# Design review: a nanobody against the STAP1 PH domain

The target was the PH domain of human signal-transducing adaptor protein 1 (STAP1).

Target sequence: PLYFEGFLLIKRSGYREYEHYWTELRGTTLFFYTDKKSIIYVDKLDIVDLTCLTEQNSTEKNCAKFTLVLPKEEVQLKTENTESGEEWRGFILTVTE

Starting nanobody, numbered sequentially along the chain: EVQLVESGGGLVQPGGSLRLSCAASGVTGSIPAMGWFRQAPGKGREFVATHIDIYGRRRTNYADSVKGRFTISRDNAGNSVYLQMNSLRAEDTAVYYCLFLIARDGNDYGGNPYWGQGTQVTVSS

All structures and all effects of sequence changes were computed predictions rather than measurements.

## CDR2 at target Tyr15, Glu19 and Val42

Taken alone, the nanobody change Arg57→Phe was predicted to bind far less tightly than the starting sequence. In CDR2, Arg57 had rested against target Tyr15 and formed a salt bridge with target Glu19. Phenylalanine had no charge to offer that acid, and the design could not be placed reliably on the target.

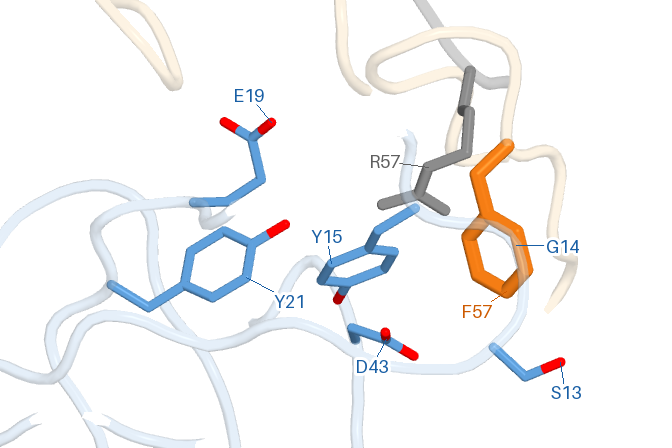
Arg57→Phe near target Tyr15, Glu19 and Tyr21, with the old side chain gray, the new one orange and target residues blue. These views use one predicted model apiece and draw its polar contacts as dashes; the description keeps to bonds found in a majority of the models.

Arg57→Trp also seemed to hurt predicted binding badly. The larger ring gave no dependable binding geometry either, suggesting that aromatic surface could not replace the charge pair.

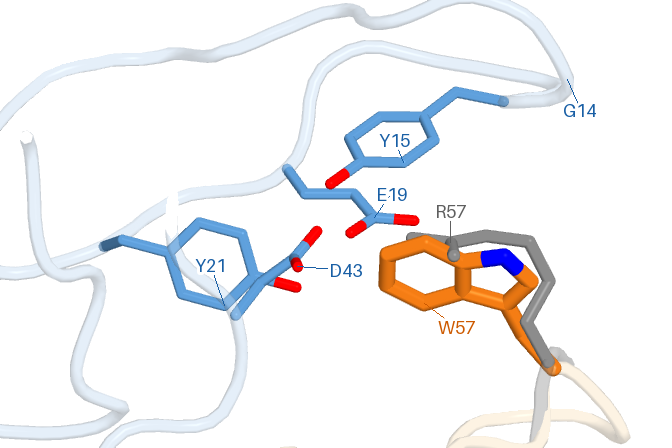
Arg57→Trp, laid onto the earlier design's pose, near target Tyr15 and Glu19.

Next came Ile52→Leu in CDR2, which tended to leave modelled binding alone. Both isomers lay against target Val42. Binder Arg59 traded its salt bridge with target Asp43 for contact with Val42, and binder Asn61 gained a hydrogen bond to the target Tyr41 backbone. The parent sequence, the best design so far, kept isoleucine.

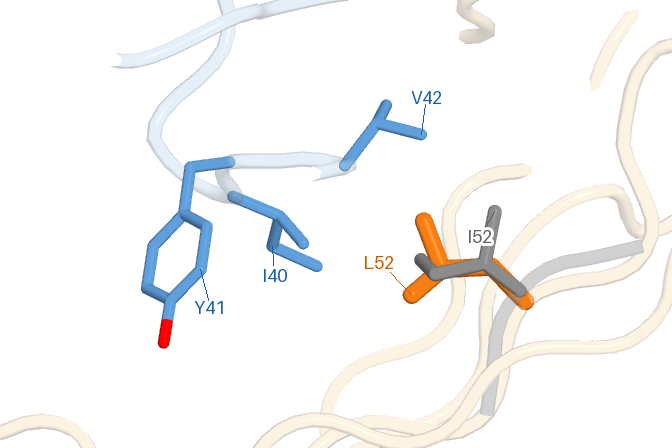
Ile52→Leu beside target Ile40, Tyr41 and Val42.

The Arg57→Gly design was expected to associate less readily than the parent sequence. Glycine gave up the contacts with target Tyr15 and Glu19. It cost less than the aromatics, perhaps because it left no bulky group to accommodate.

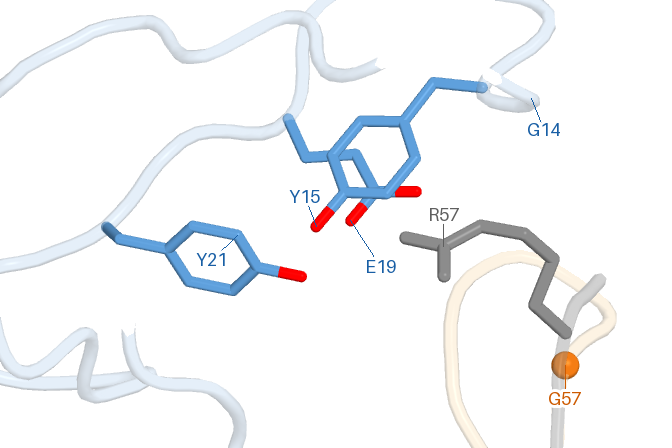
Arg57→Gly near target Tyr15, Glu19 and Tyr21.

## CDR3 and CDR2 at the target's Ser38–Ile40 loop and strands

On its own, Pro113→Tyr in CDR3 was predicted to bind more tightly, and it was carried into the parent sequence. Proline had made no lasting contact. Tyrosine lay along target Ser38, Ile39 and Ile40 and hydrogen-bonded to the backbone of both isoleucines, plausibly suiting a loop that offered both greasy side chains and polar backbone groups.

Elsewhere, binder Ala33 reached target Ile40 and binder Tyr109 reached target Thr34. The gain came although binder Phe47 left target Tyr41, and binder Tyr55 and Asn61 lost hydrogen bonds to the target backbone.

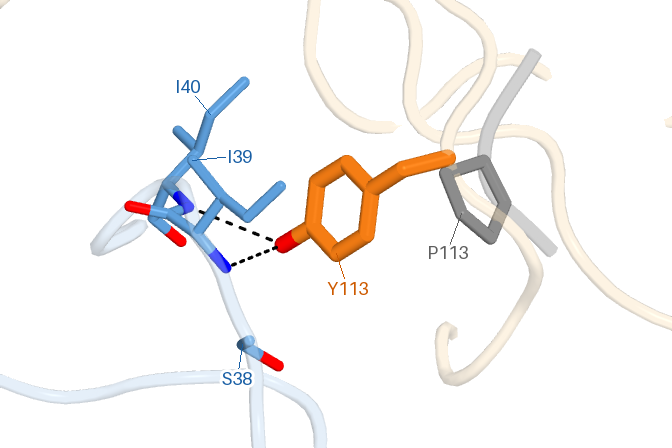
Pro113→Tyr beside target Ser38, Ile39 and Ile40.

Ile52→Val seemed not to matter for computed binding and was not kept. The shorter branched side chain still reached target Val42, while binder Phe47 regained its contact with target Tyr41.

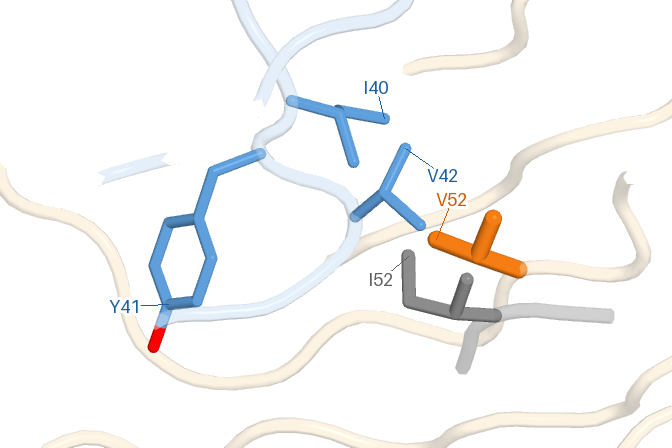
Ile52→Val beside target Ile40, Tyr41 and Val42.

Then came Tyr55→Gly in CDR2, which tended to worsen predicted binding greatly. The ring had covered target Glu19 and Tyr21, whereas glycine only grazed Glu19. Binder Tyr109 moved from target Thr34 onto those residues, apparently without compensating, and binder Arg57 lost a hydrogen bond to target Tyr15.

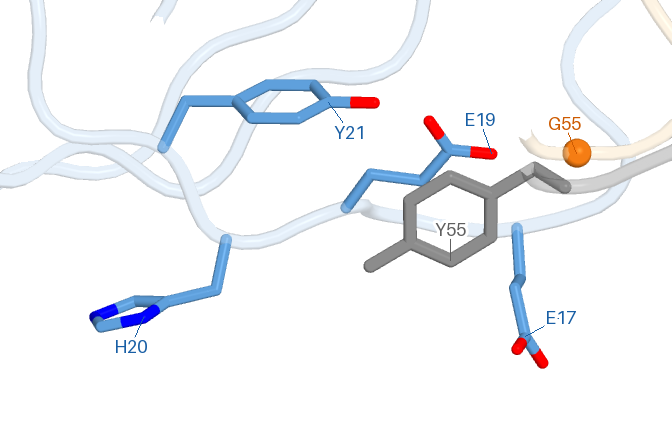
Tyr55→Gly near target Glu19, His20 and Tyr21.

With Tyr113→Met, the nanobody was modelled as associating far less readily than the parent sequence. Methionine touched only target Ile39, and the hydrogen bonds to the loop's backbone disappeared. A flexible hydrophobic chain was apparently not enough here.

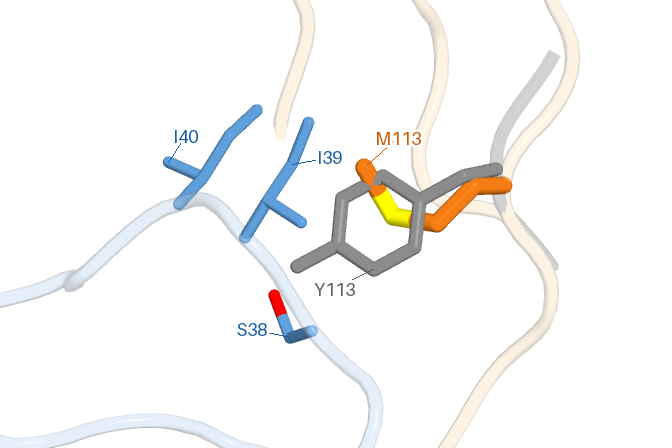
Tyr113→Met beside target Ser38, Ile39 and Ile40.

Taken alone, the Tyr55→Trp design was expected to bind less tightly than the parent sequence. Tryptophan stayed against target Glu19 but lost target Tyr21, and binder Arg57 again lost its hydrogen bond to target Tyr15. The milder penalty than with glycine suggested that a ring helped, with tyrosine the better fit.

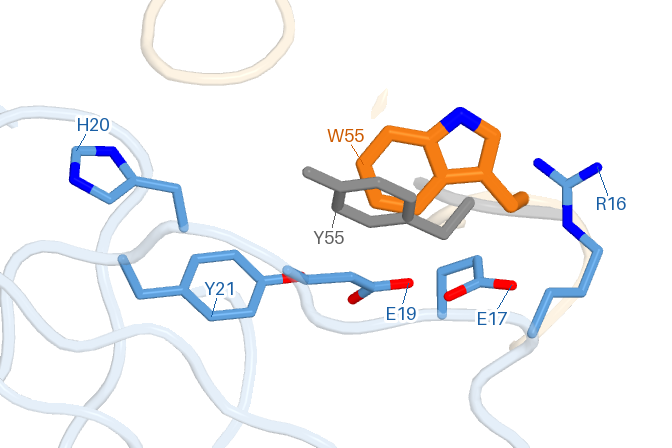
Tyr55→Trp near target Glu19, His20 and Tyr21.

## Around target Thr34, Asp43 and the rest of the CDR footprint

Leu101→Asp in CDR3 appeared to make little difference to predicted binding and was not adopted. Leucine had leaned on target Thr34, which aspartate hardly reached. Target Ile40 lost binder Ala33 but gained binder Ile52. Tolerance of a charge suggested that leucine's hydrophobic contact contributed little.

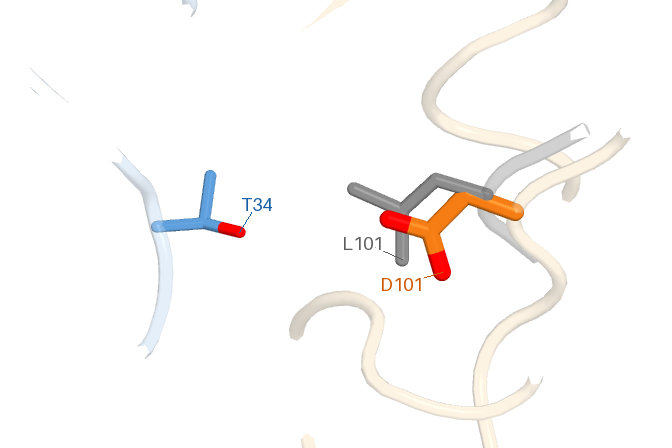
Leu101→Asp beside target Thr34.

Arg59→Met, in CDR2, tended to leave computed binding where it was, so the parent sequence stood. Arginine had lain against target Asp43 in a salt bridge, while methionine merely brushed target Val42 and Asp43. This charge pair therefore looked dispensable.

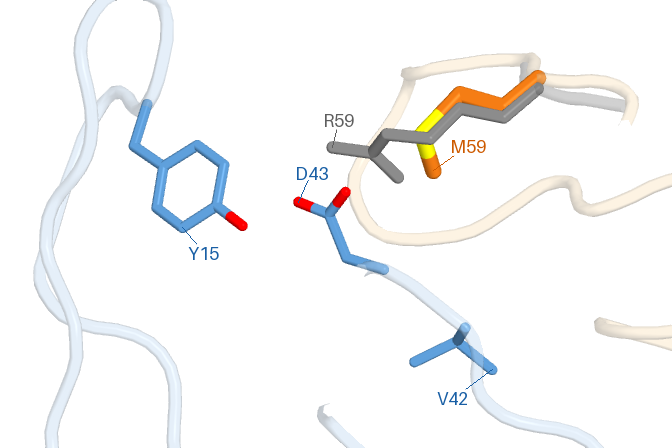
Arg59→Met near target Tyr15, Val42 and Asp43.

The Arg57→Leu design was predicted to associate far less readily than the parent sequence. Leucine could supply neither the hydrogen bond to target Tyr15 nor the salt bridge with target Glu19, and no trustworthy pose emerged. Aliphatic bulk seemed as unsuitable as aromatic bulk.

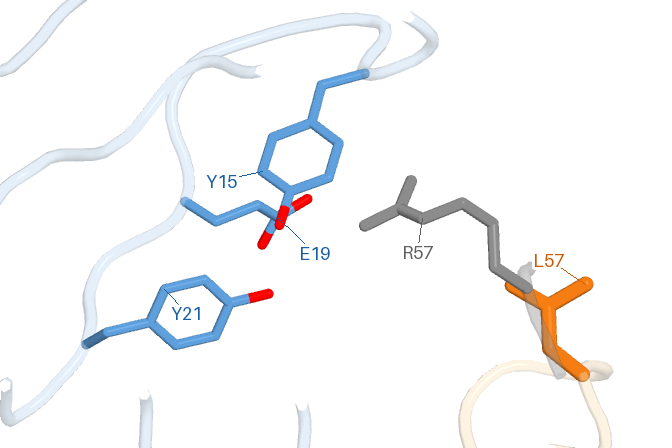
Arg57→Leu near target Tyr15, Glu19 and Tyr21.

By itself, Tyr113→Gly gave far weaker modelled binding than the parent sequence. Glycine had no stable hold on target Ser38, Ile39 or Ile40. The packing of binder Ala33 on target Ile40 and binder Tyr109 on target Thr34, which had arrived with the tyrosine, also vanished, suggesting that the ring helped seat other residues.

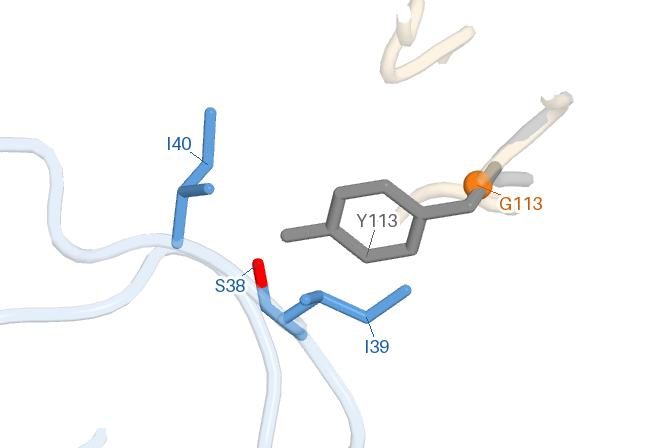
Tyr113→Gly beside target Ser38, Ile39 and Ile40.

Arg59→Ser seemed to help predicted binding and joined Tyr113 in the parent sequence. Serine gave up the salt bridge with target Asp43 and only skimmed target Val42, so the contacts did not explain the gain. Since methionine had been neutral, a short or small polar side chain may have mattered more than removal of the charge.

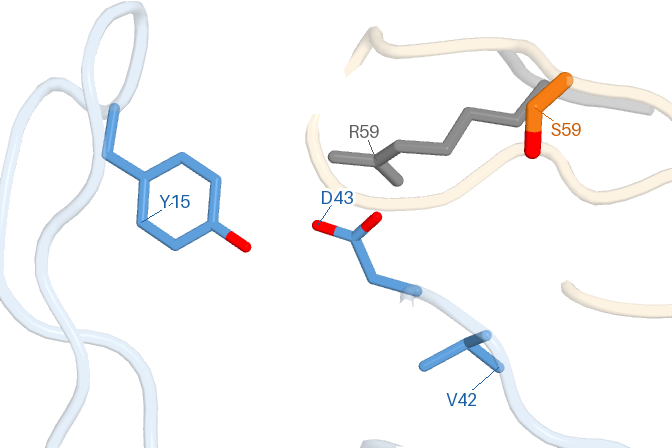
Arg59→Ser near target Tyr15, Val42 and Asp43.

## Along the target from Thr34 to Val42

Ile52→Val, now made alongside Ser59, tended to worsen computed binding. Both side chains met target Val42, leaving no evident cause in the contacts. The same change had been neutral with Arg59, so its effect may have depended on the surrounding sequence.

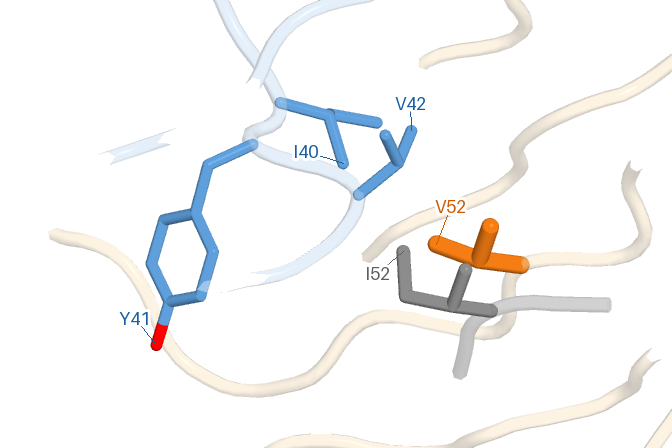
Ile52→Val beside target Ile40, Tyr41 and Val42.

With Tyr109→Arg in CDR3, the design was expected to associate less readily than the parent sequence. Tyr109 had sat against target Thr34 and hydrogen-bonded to it through its own backbone. Arginine lay against target His20 instead, and binder Arg57 lost its hydrogen bond to target Tyr15. The loss of a backbone bond suggested that CDR3 had shifted.

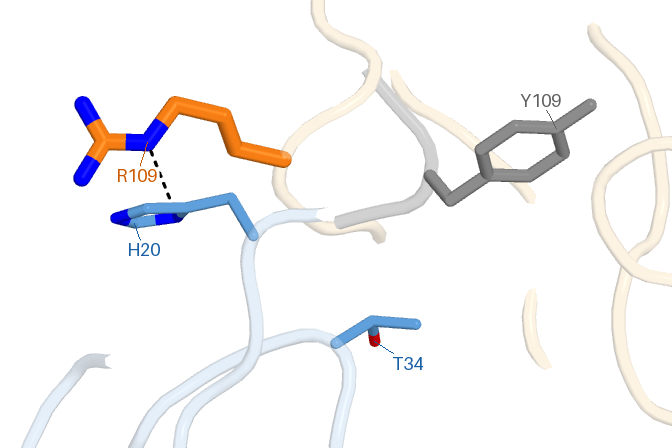
Tyr109→Arg, with the old binder laid onto the new pose, near target His20 and Thr34.

Taken alone, Ala33→Leu in CDR1 was predicted to bind about as tightly as the parent sequence and was not kept. Leucine still touched target Ile40, and binder Phe47 joined it, but binder Leu99 and Tyr113 lost their hold on that residue. The extra bulk apparently just redistributed the packing.

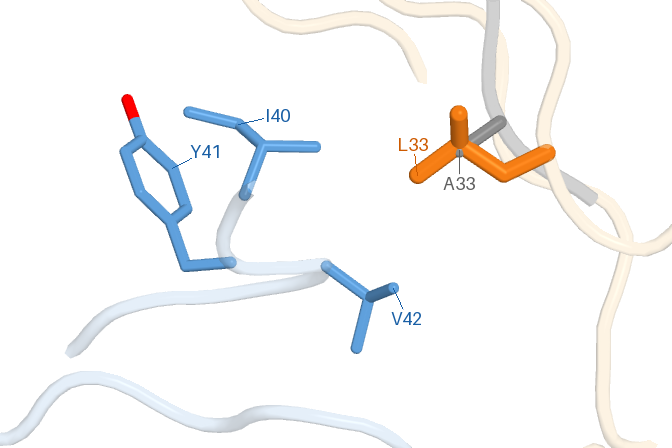
Ala33→Leu beside target Ile40, Tyr41 and Val42.

Tyr113→Arg seemed to hurt modelled binding severely. Arginine still lay along target Ser38 and Ile39 and hydrogen-bonded to the target Lys37 backbone, but it lost the packing on Ile40 and the bonds to both isoleucines. A long hydrogen-bond donor apparently could not reproduce tyrosine's geometry.

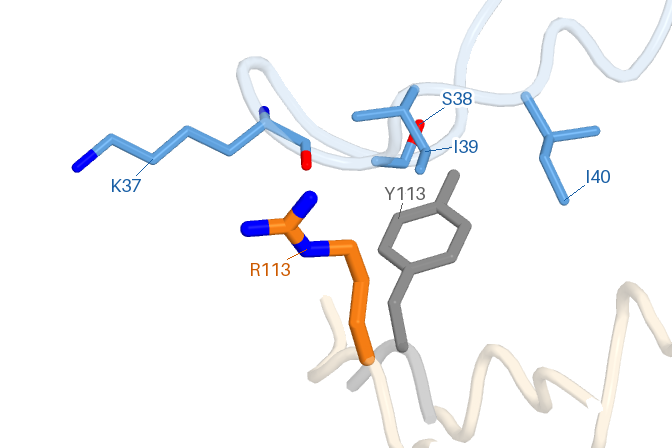
Tyr113→Arg beside target Lys37, Ser38, Ile39 and Ile40.

## The whole interface

The best design carried Pro113→Tyr and Arg59→Ser. It was predicted to bind far better than the starting nanobody, with moderate confidence in the modelled interface.

Final sequence: EVQLVESGGGLVQPGGSLRLSCAASGVTGSIPAMGWFRQAPGKGREFVATHIDIYGRRSTNYADSVKGRFTISRDNAGNSVYLQMNSLRAEDTAVYYCLFLIARDGNDYGGNYYWGQGTQVTVSS

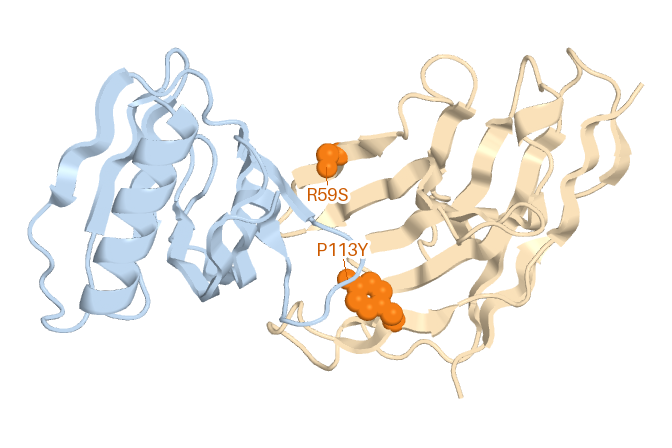
The final complex, with the target pale blue, the binder pale orange and the changed side chains, Tyr113 and Ser59, as orange spheres.

The predictions favored a binder that held two patches. At the target's Ser38–Ile40 loop, they favored tyrosine at binder position 113, combining ring packing with hydrogen bonds to the backbone, while binder Ala33, Phe37, Thr50 and Leu99 surrounded the isoleucines. At target Tyr15 and Glu19, they favored the charge and hydrogen bonding of binder Arg57, with Tyr55 alongside. Binder Tyr109 on target Thr34 and Ile52 on target Val42 appeared to give support.

At binder position 59, small, polar serine was preferred even over a salt bridge, while positions 33 and 101 tolerated the changes tried. The predictions argued against hydrophobic residues or glycine at 57, glycine or tryptophan at 55, methionine, glycine or arginine at 113, arginine at 109, and valine at 52 once Ser59 was present.